Interviewer: Which surface of the target does this binder cover?

Designer: A patch on the SEA domain of mouse uromodulin-like 1: a serine-bearing loop, the helix after it with its tryptophan and arginine, and the edge of a nearby strand. All structures and effects on binding here are computed predictions, not laboratory measurements.

Interviewer: The target sequence is: DAQVFQVTIRIMDRNLTEQILDCSSGEFWNFSRQLFHEVQNSFPQAISDLYRQGRLRMQIVSLQAGSLVVTLRLTLQDPDFSVGVHTLTPMLPVLSVSNVFQVDQQRTFVQDWDE

The starting minibinder, 94 residues long, is: MSELLERFAARAEPLLRARGFRYRISRHRHRDADSGEPYDAVLVEIDGEPAFFVRQSDDSTTAMVFANNGDELESDDAEELAAFVDEQLALLER

The predicted pose of the binder on its target:
Amino acid sequence: DAQVFQVTIRIMDRNLTEQILDCSSGEFWNFSRQLFHEVQNSFPQAISDLYRQGRLRMQIVSLQAGSLVVTLRLTLQDPDFSVGVHTLTPMLPVLSVSNVFQVDQQRTFVQDWDE
Amino acid sequence: MSELLERFAARAEPLLRARGFRYRISRHRHRDADSGEPYDAVLVEIDGEPAFFVRQSDDSTTAMVFANNGDELESDDAEELAAFVDEQLALLER
């Protein structure tokens, strides 16, 4: 059974460009790779374990202006434990001290995926 | 379009079809924004969303395949590039 969350990340040292919006371009994929590595490294251990087991999938669902605002969809398959927004919020301070991105902590948050 | 990327596409498409995904494979050519080096690329979309991207710069004998989970592989072997895709597709079926 899948659980889905949204992570919104505001990155102050990047800008929205035509290239980063174009998923057919290397710029989109280079950004995605860097972002996913930083997000993955920010996970609490239990979430990292799910990721290594192939039971967590990350997808960029939007890129918006505001320096750069990323919306990620995290899909977790059959976790062995109770997972909620509170399980993921410890990743936020870790992202905020990233050496790769200047993250705006005040505009970076996790919520249940409510579509 | 590079021969390596065409061989990749030829090997990857049957894997997508056999697993029953709704997919689109498209071919692209761009210049790298930082270096200006031209490259060929293949984009694989599943259900309208980007799933895999494979690029090869004109000055390289290898291609790089990216999955949208951040995993990547560099190889000069289309079979190895397609095997990477097949492994990632198995994760999507879970």
């Amino acid at each position: 059974d899948a659980q889905v969350f949204q992570v919104t990340i505001r990155i102050m040292d990047r800008n929205l460009t035509e290239q980063i919006l174009d998923c057919s371009s290397g710029e989109f994929w280079n950004f995605s790779r860097q972002l996913f590595h930083e997000v993955q490294n920010s996970f609490p251990q239990a979430i990292s374990d799910l990721y290594r087991q192939g039971r967590l999938r990350m997808q960029i669902v939007s890129l918006q202006a505001g320096s750069l605002v990323v919306t990620l969809r995290l899909t977790l398959q059959d976790p062995d434990f109770s997972v909620g927004v509170h399980t993921l919020t410890p990743m936020l301070p870790v992202l905020s001290v990233s050496n790769v991105f200047q993250v705006d902590q005040q505009r970076t948050f996790v919520q249940d995926w409510d579509e | 379009m590079s021969e390596l990327l065409e061989r990749f596409a030829a090997r990857a498409e049957p894997l997508l079809r056999a697993r029953g995904f709704r997919y689109r494979i498209s071919r692209h050519r761009h210049r790298d924004a930082d270096s200006g080096e031209p490259y060929d690329a293949v984009l694989v979309e599943i259900d309208g969303e980007p799933a895999f991207f494979v690029r090869q710069s004109d000055d390289s004998t290898t291609a790089m395949v990216f999955a949208n989970n951040g995993d990547e592989l560099e190889s000069d072997d289309a079979e190895e590039l397609a095997a990477f895709v097949d492994e990632q597709l198995a994760l999507l079926e879970r």

How do they meet?

Designer: Mostly through the binder's sheet. Its H28, H30 and L43 meet the target loop around S24, while its P50, F53, F66 and N68 surround target W29. Binder E72 forms a salt bridge with target R33. Each mutant is built on, and compared with, the best design so far, the incumbent.

Interviewer: What's the likely effect of F53L/F66R/E72L?

Designer: Likely no real change in binding. On strand 3, L53 keeps target S24 and W29 but loses S25 and G26. On strand 4, R66 hydrogen-bonds to target N30 but brings a positive charge near R33, whose salt bridge to binder position 72 disappears. Gains and losses may cancel, and the starting design stays.

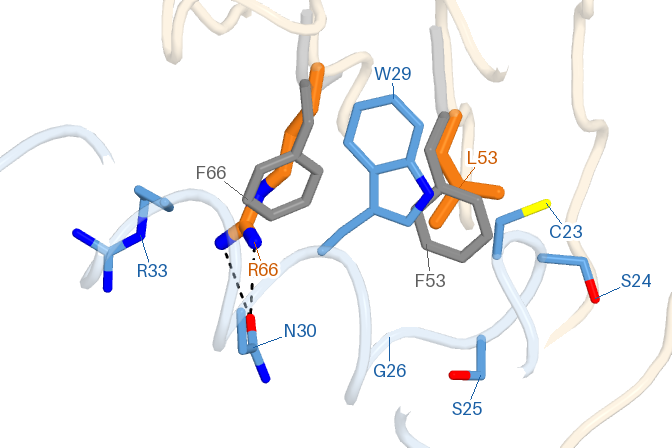
F53L and F66R near target S24, W29, N30 and R33, with old side chains gray, new ones orange and target residues blue. In every panel, a dashed line is a polar contact in that particular model; the description keeps to bonds found in a majority of the models.

Interviewer: Is binding preserved in the F53L/V54L/F66I mutant?

Designer: No, it's predicted to fall. L53 again covers less of the loop, I66 keeps target W29 but loses R33, and position 54 makes no steady contact. Binder P50 also leaves target W29. Thinner packing over the helix may be responsible, though no single change is isolated.

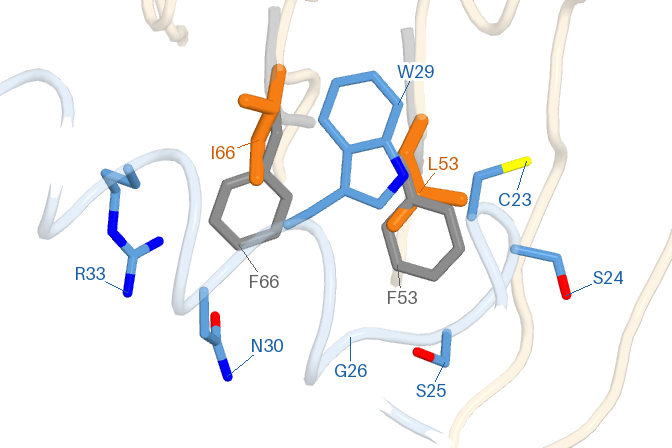
F53L and F66I beside target S24, W29 and R33.

Interviewer: Claim: H28L/G70W and the incumbent bind about equally. True or false?

Designer: False; the mutant is predicted to bind worse. L28 touches target S24 as the histidine does. On strand 5, W70 lies against target W29, S32, R33 and F36, far more contact than glycine offers. But the binder shifts, and its A33 loses target E27, suggesting that the added bulk costs contacts elsewhere.

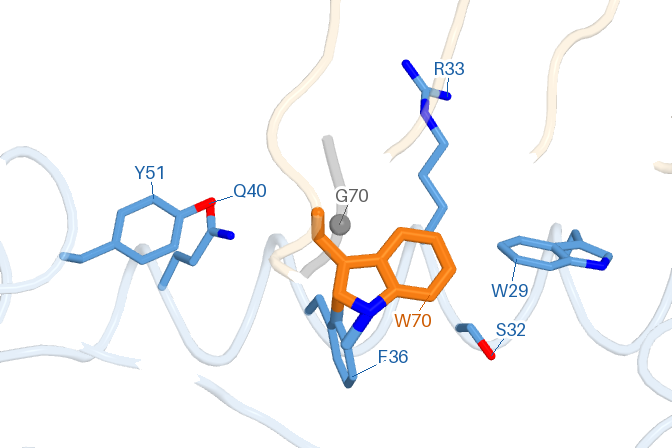
G70W with target W29, S32, R33 and F36.

Interviewer: What should we expect from H30Q/F66Y/N68W?

Designer: Likely a loss in binding. Q30 keeps the hydrogen bonds to target S24 but stops touching S25, and Y66 adds a hydrogen bond to target N30. In its loop, W68 only grazes target W29, where the smaller asparagine packs. Binder A33 again loses target E27, so the losses may outweigh the new bonds.

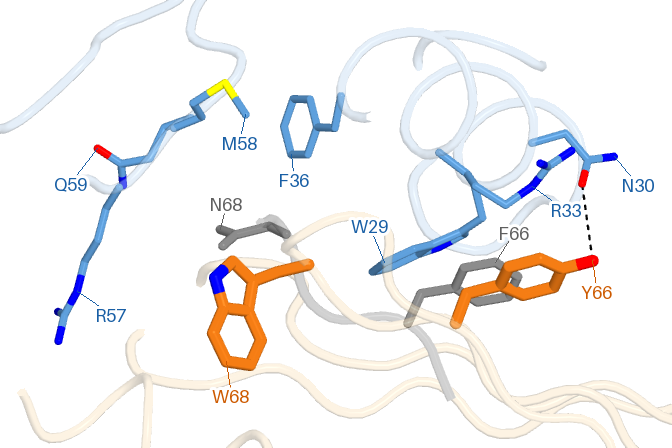
F66Y and N68W near target W29, N30, R33 and F36.

Interviewer: Does binding survive H30D/D32N/L43Y?

Designer: No, predicted binding drops sharply, with no reliable arrangement of the complex to read contacts from. In the incumbent, H30 on strand 1 and L43 on strand 2 both hold target S24, while D32 lies near target E27. Disturbing that hold on the loop is a plausible cause.

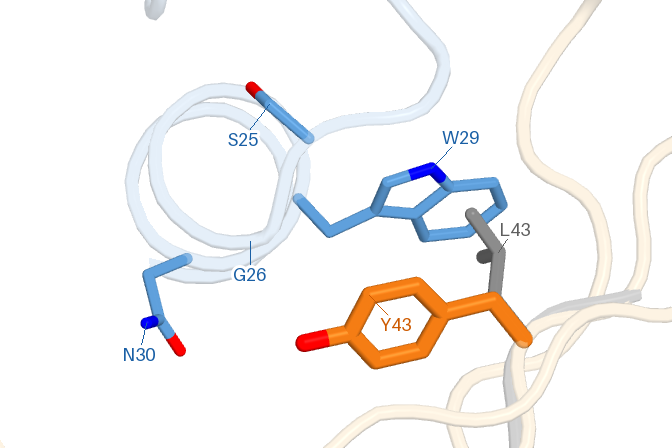
L43Y, with the old binder laid onto the new pose, near target S25, G26, W29 and N30.

Interviewer: True or false: H28L/Y39S binds about as well as the incumbent?

Designer: False; it's expected to bind far worse, and its placement is uncertain. Binder H28 normally rests on target S24, and Y39 reaches from strand 2 to hydrogen-bond with the backbone of target G26. Serine is probably too short for that, though H28L may contribute.

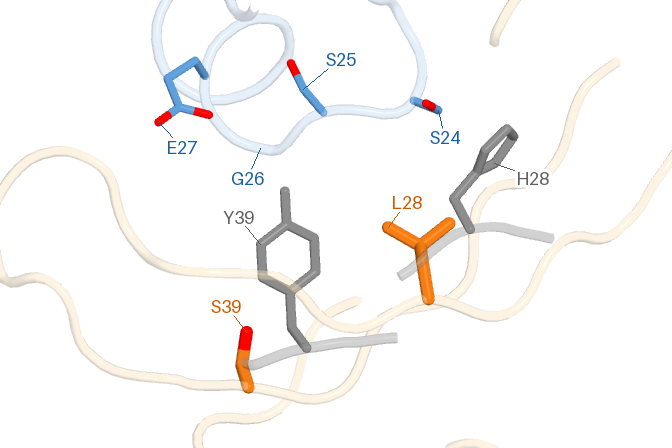
Y39S and H28L beside target S24, S25, G26 and E27.

Interviewer: What's the likely effect of L92Y?

Designer: Likely little difference. Near the binder's C-terminus, tyrosine keeps leucine's packing against target R57 and adds a hydrogen bond to it. Such a peripheral bond may gain little over bonding to water, and the change isn't kept.

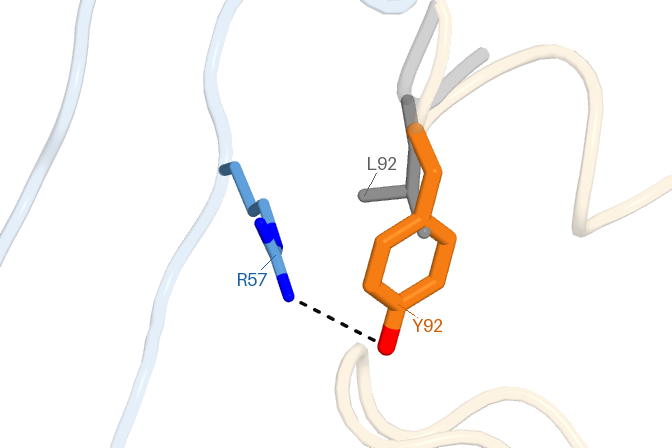
L92Y next to target R57.

Interviewer: Is binding preserved with L43Y/F53V?

Designer: No, it's predicted to be greatly reduced, with no dependable docking. The original pair covers the target from C23 to G26, plus W29. A bigger polar ring at 43 and a short branched side chain at 53 may fit that surface poorly.

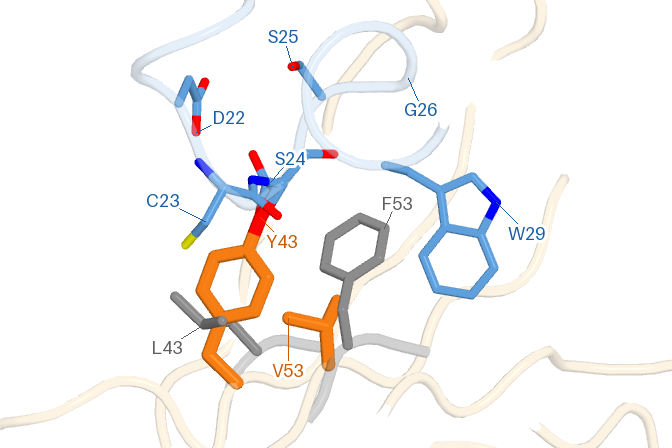
L43Y and F53V with the target's D22 to G26 and W29.

Interviewer: Claim: F53L/N69W and the incumbent bind about equally. True?

Designer: True, as modelled, so the incumbent stays. L53 keeps target S24 and W29, and binder H28 gains a hydrogen bond to that serine. Loop residue 69 loses its backbone hydrogen bond to target Y51, and the tryptophan only brushes the surface, so its size seems to add little.

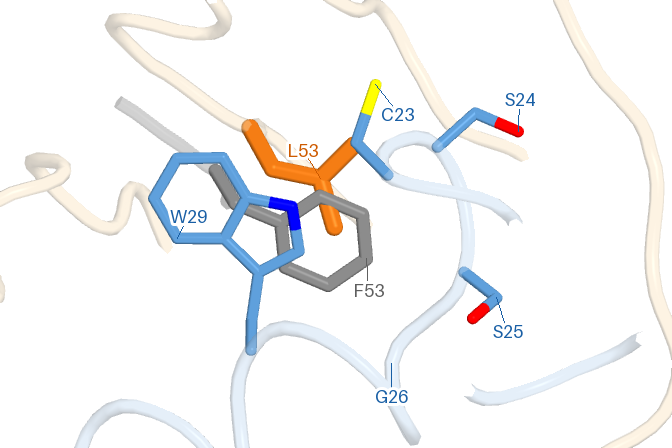
F53L among target S24, S25, G26 and W29.

Interviewer: What is E79A likely to do?

Designer: Likely nothing much to binding. Position 79 is on helix 2, and neither side chain has a steady contact with the target.

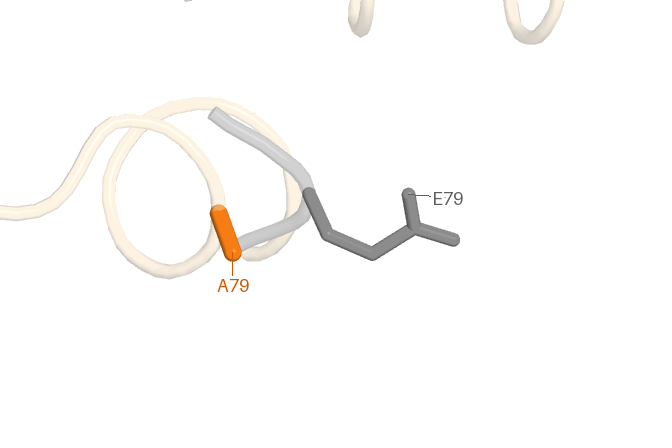
E79A, with no target residue close enough to draw.

Interviewer: Does H30L/P50A/L92E preserve binding?

Designer: No, computed binding is far weaker, and the binder has no convincing position. L30 cannot make histidine's side-chain hydrogen bonds to target S24, A50 offers less than proline to target C23 and W29, and E92 replaces the leucine against target R57. Any of these could matter.

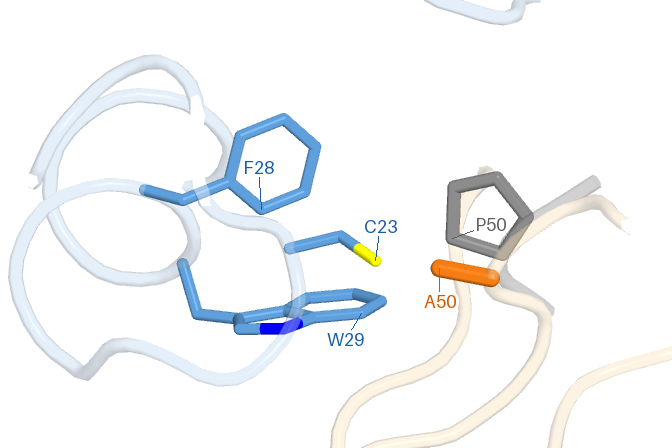
P50A near target C23, F28 and W29.

Interviewer: True or false: F53L/E93R binds about as well as the incumbent?

Designer: False; it's predicted to bind better, and both changes carry forward. L53 sits against target S24 and W29, giving up S25 and G26, and binder H28 gains a hydrogen bond to target S24. Position 93, in the tail, has no steady contact either way. Earlier F53L mutants show similar contacts without improving, so the contacts don't fully explain this gain.

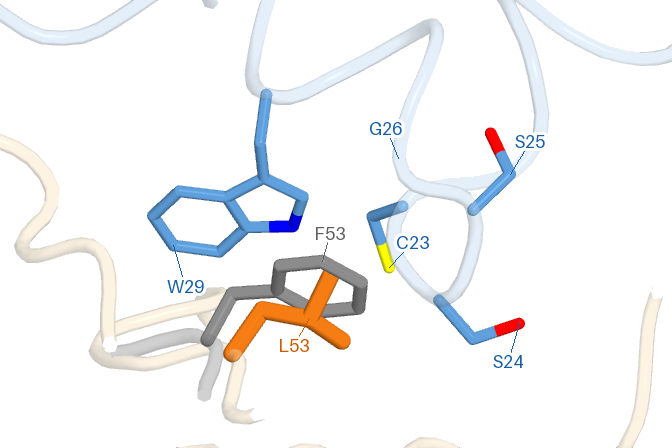
F53L beside the target's C23 to G26 and W29.

Interviewer: What's the likely effect of A41H?

Designer: Likely a large loss in binding, with no trustworthy complex. The alanine on strand 2 just reaches target S24, so a histidine ring probably lacks room beneath the loop.

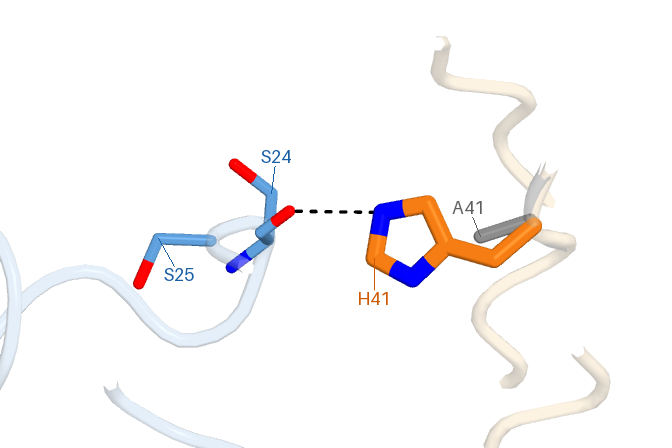
A41H, with the old binder laid onto the new pose, beside target S24 and S25.

Interviewer: Is binding preserved in E72W?

Designer: Yes, essentially preserved in the prediction, so the incumbent stands. On strand 5, the salt bridge to target R33 gives way to packing against that arginine, apparently an even trade.

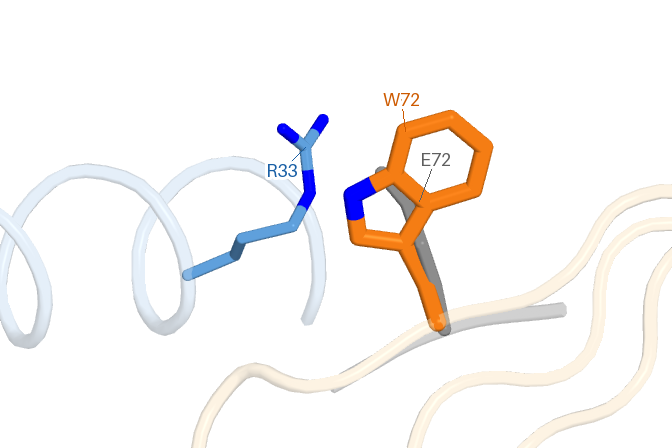
E72W next to target R33.

Interviewer: Claim: E72L and the incumbent bind about equally. True or false?

Designer: False; it's modelled to bind better and becomes the incumbent. Leucine also trades the salt bridge for packing on target R33, and the backbone of binder G70 gains a hydrogen bond to that arginine. A compact nonpolar side chain may let it settle in a way tryptophan doesn't. Alongside F53L/F66R, L72 makes no steady contact, so its neighbours probably matter.

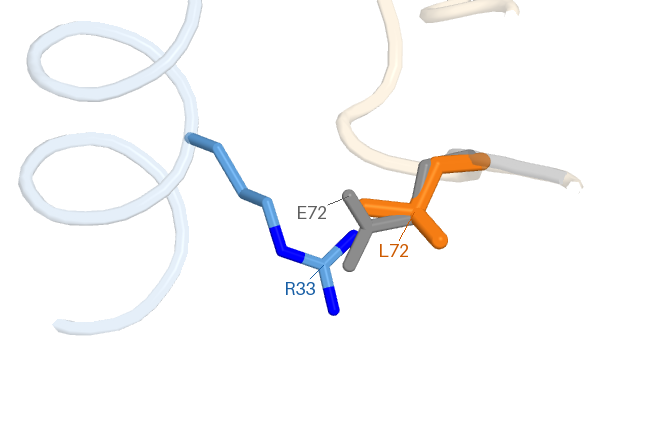
E72L next to target R33.

Interviewer: What should we expect from Y39N/L43F?

Designer: Likely weaker binding. N39 loses tyrosine's hydrogen bonds to target G26 and E27, while F43 touches target C23 and S24 as leucine does. Binder H30 also loses its bond to the backbone of target S24. The lost reach at 39 is a plausible cause, but it isn't isolated.

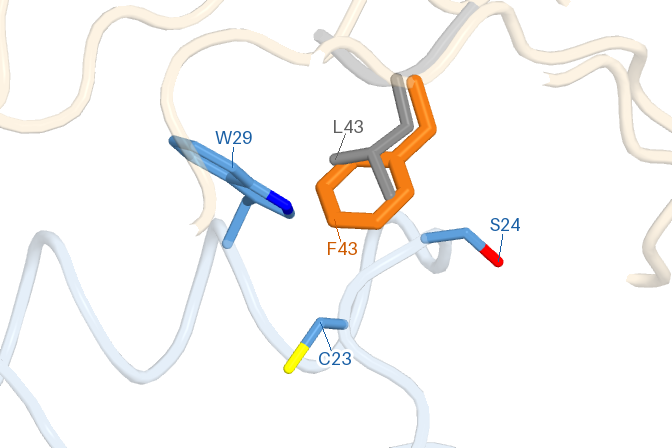
L43F with target C23, S24 and W29.

Interviewer: Is binding preserved with D32L?

Designer: No, it's predicted to weaken. Removing a negative charge near target E27 sounds helpful, but leucine makes no steady contact, and neighbouring binder A33 loses its backbone hydrogen bond to that glutamate. The aspartate may help shape the end of strand 1.

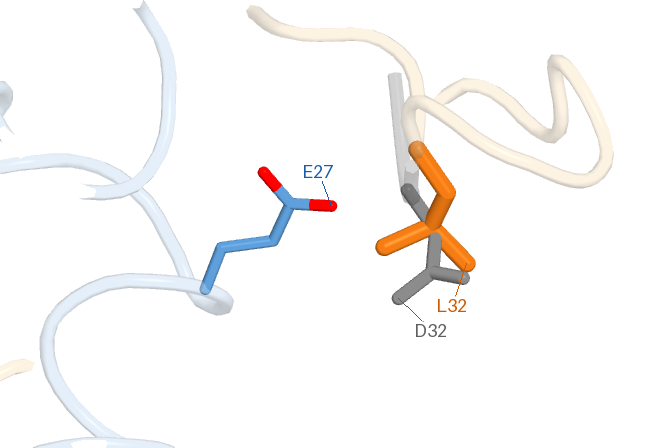
D32L near target E27.

Interviewer: True or false: H30K/A51V/R55L and the incumbent bind about equally?

Designer: False, narrowly; it's predicted to bind slightly better, and all three changes are kept. K30 still hydrogen-bonds to target S24, though no longer to its backbone, and adds a salt bridge to target D22. On strand 3, positions 51 and 55 only skim target W29 and G26, respectively, before and after. The charge pair may explain the gain, but the changes come together.

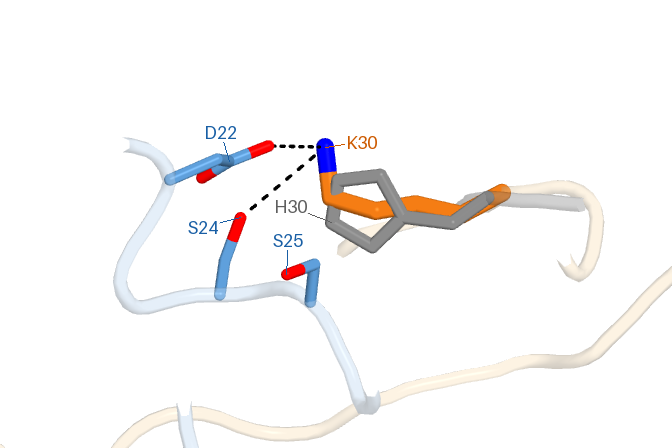
H30K with target D22, S24 and S25.

Interviewer: What's the likely effect of R11L/T61D/E79A?

Designer: Likely no real change, so the incumbent remains. These positions, on helix 1, a loop and helix 2, have no steady target contact in either form. Binder E49 gains a salt bridge to target R57 without evident benefit.

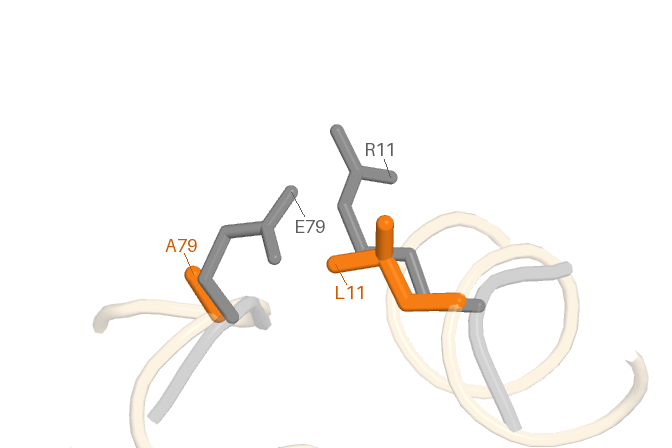
R11L and E79A, with no target residue near enough to draw.

Interviewer: Which design is best overall?

Designer: The one carrying H30K/A51V/F53L/R55L/E72L/E93R. It's predicted to bind far better than the start, with a confidently modelled interface. Its sequence is: MSELLERFAARAEPLLRARGFRYRISRHRKRDADSGEPYDAVLVEIDGEPVFLVLQSDDSTTAMVFANNGDLLESDDAEELAAFVDEQLALLRR

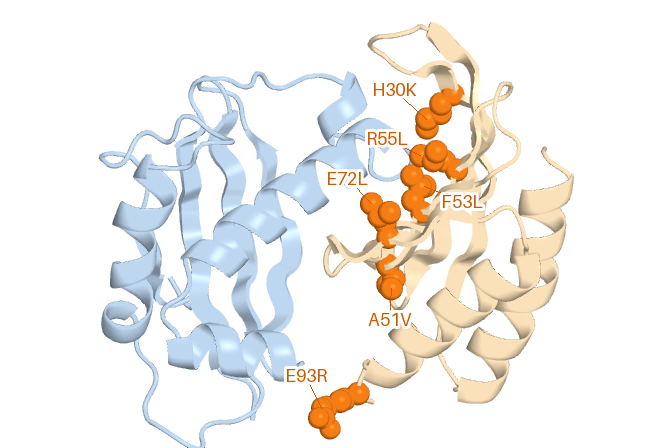
The whole final complex, with the target pale blue, the binder pale orange and side chains that differ from the start as orange spheres.

Interviewer: So what does this target want from a binder?

Designer: The predictions favor a close fit around the target's D22 to E27. That means a hydrogen-bonding side chain at binder position 30, with lysine also reaching target D22, plus tyrosine at 39, a small residue at 41 and leucine at 43. Binder D32 is worth keeping despite the nearby like charge. Around target W29 they favor packing from binder P50, L53, F66 and N68, and against target R33, leucine at 72 over glutamate or tryptophan.

They disfavor histidine at binder position 41 and leucine at 32. Judging only from combined changes, they also disfavor aromatic rings at 43, short side chains at 39, aspartate or leucine at 30, and tryptophan at 68 or 70. Extra contacts offer no predicted gain when they come with a looser hold on the target's loop and the start of its helix.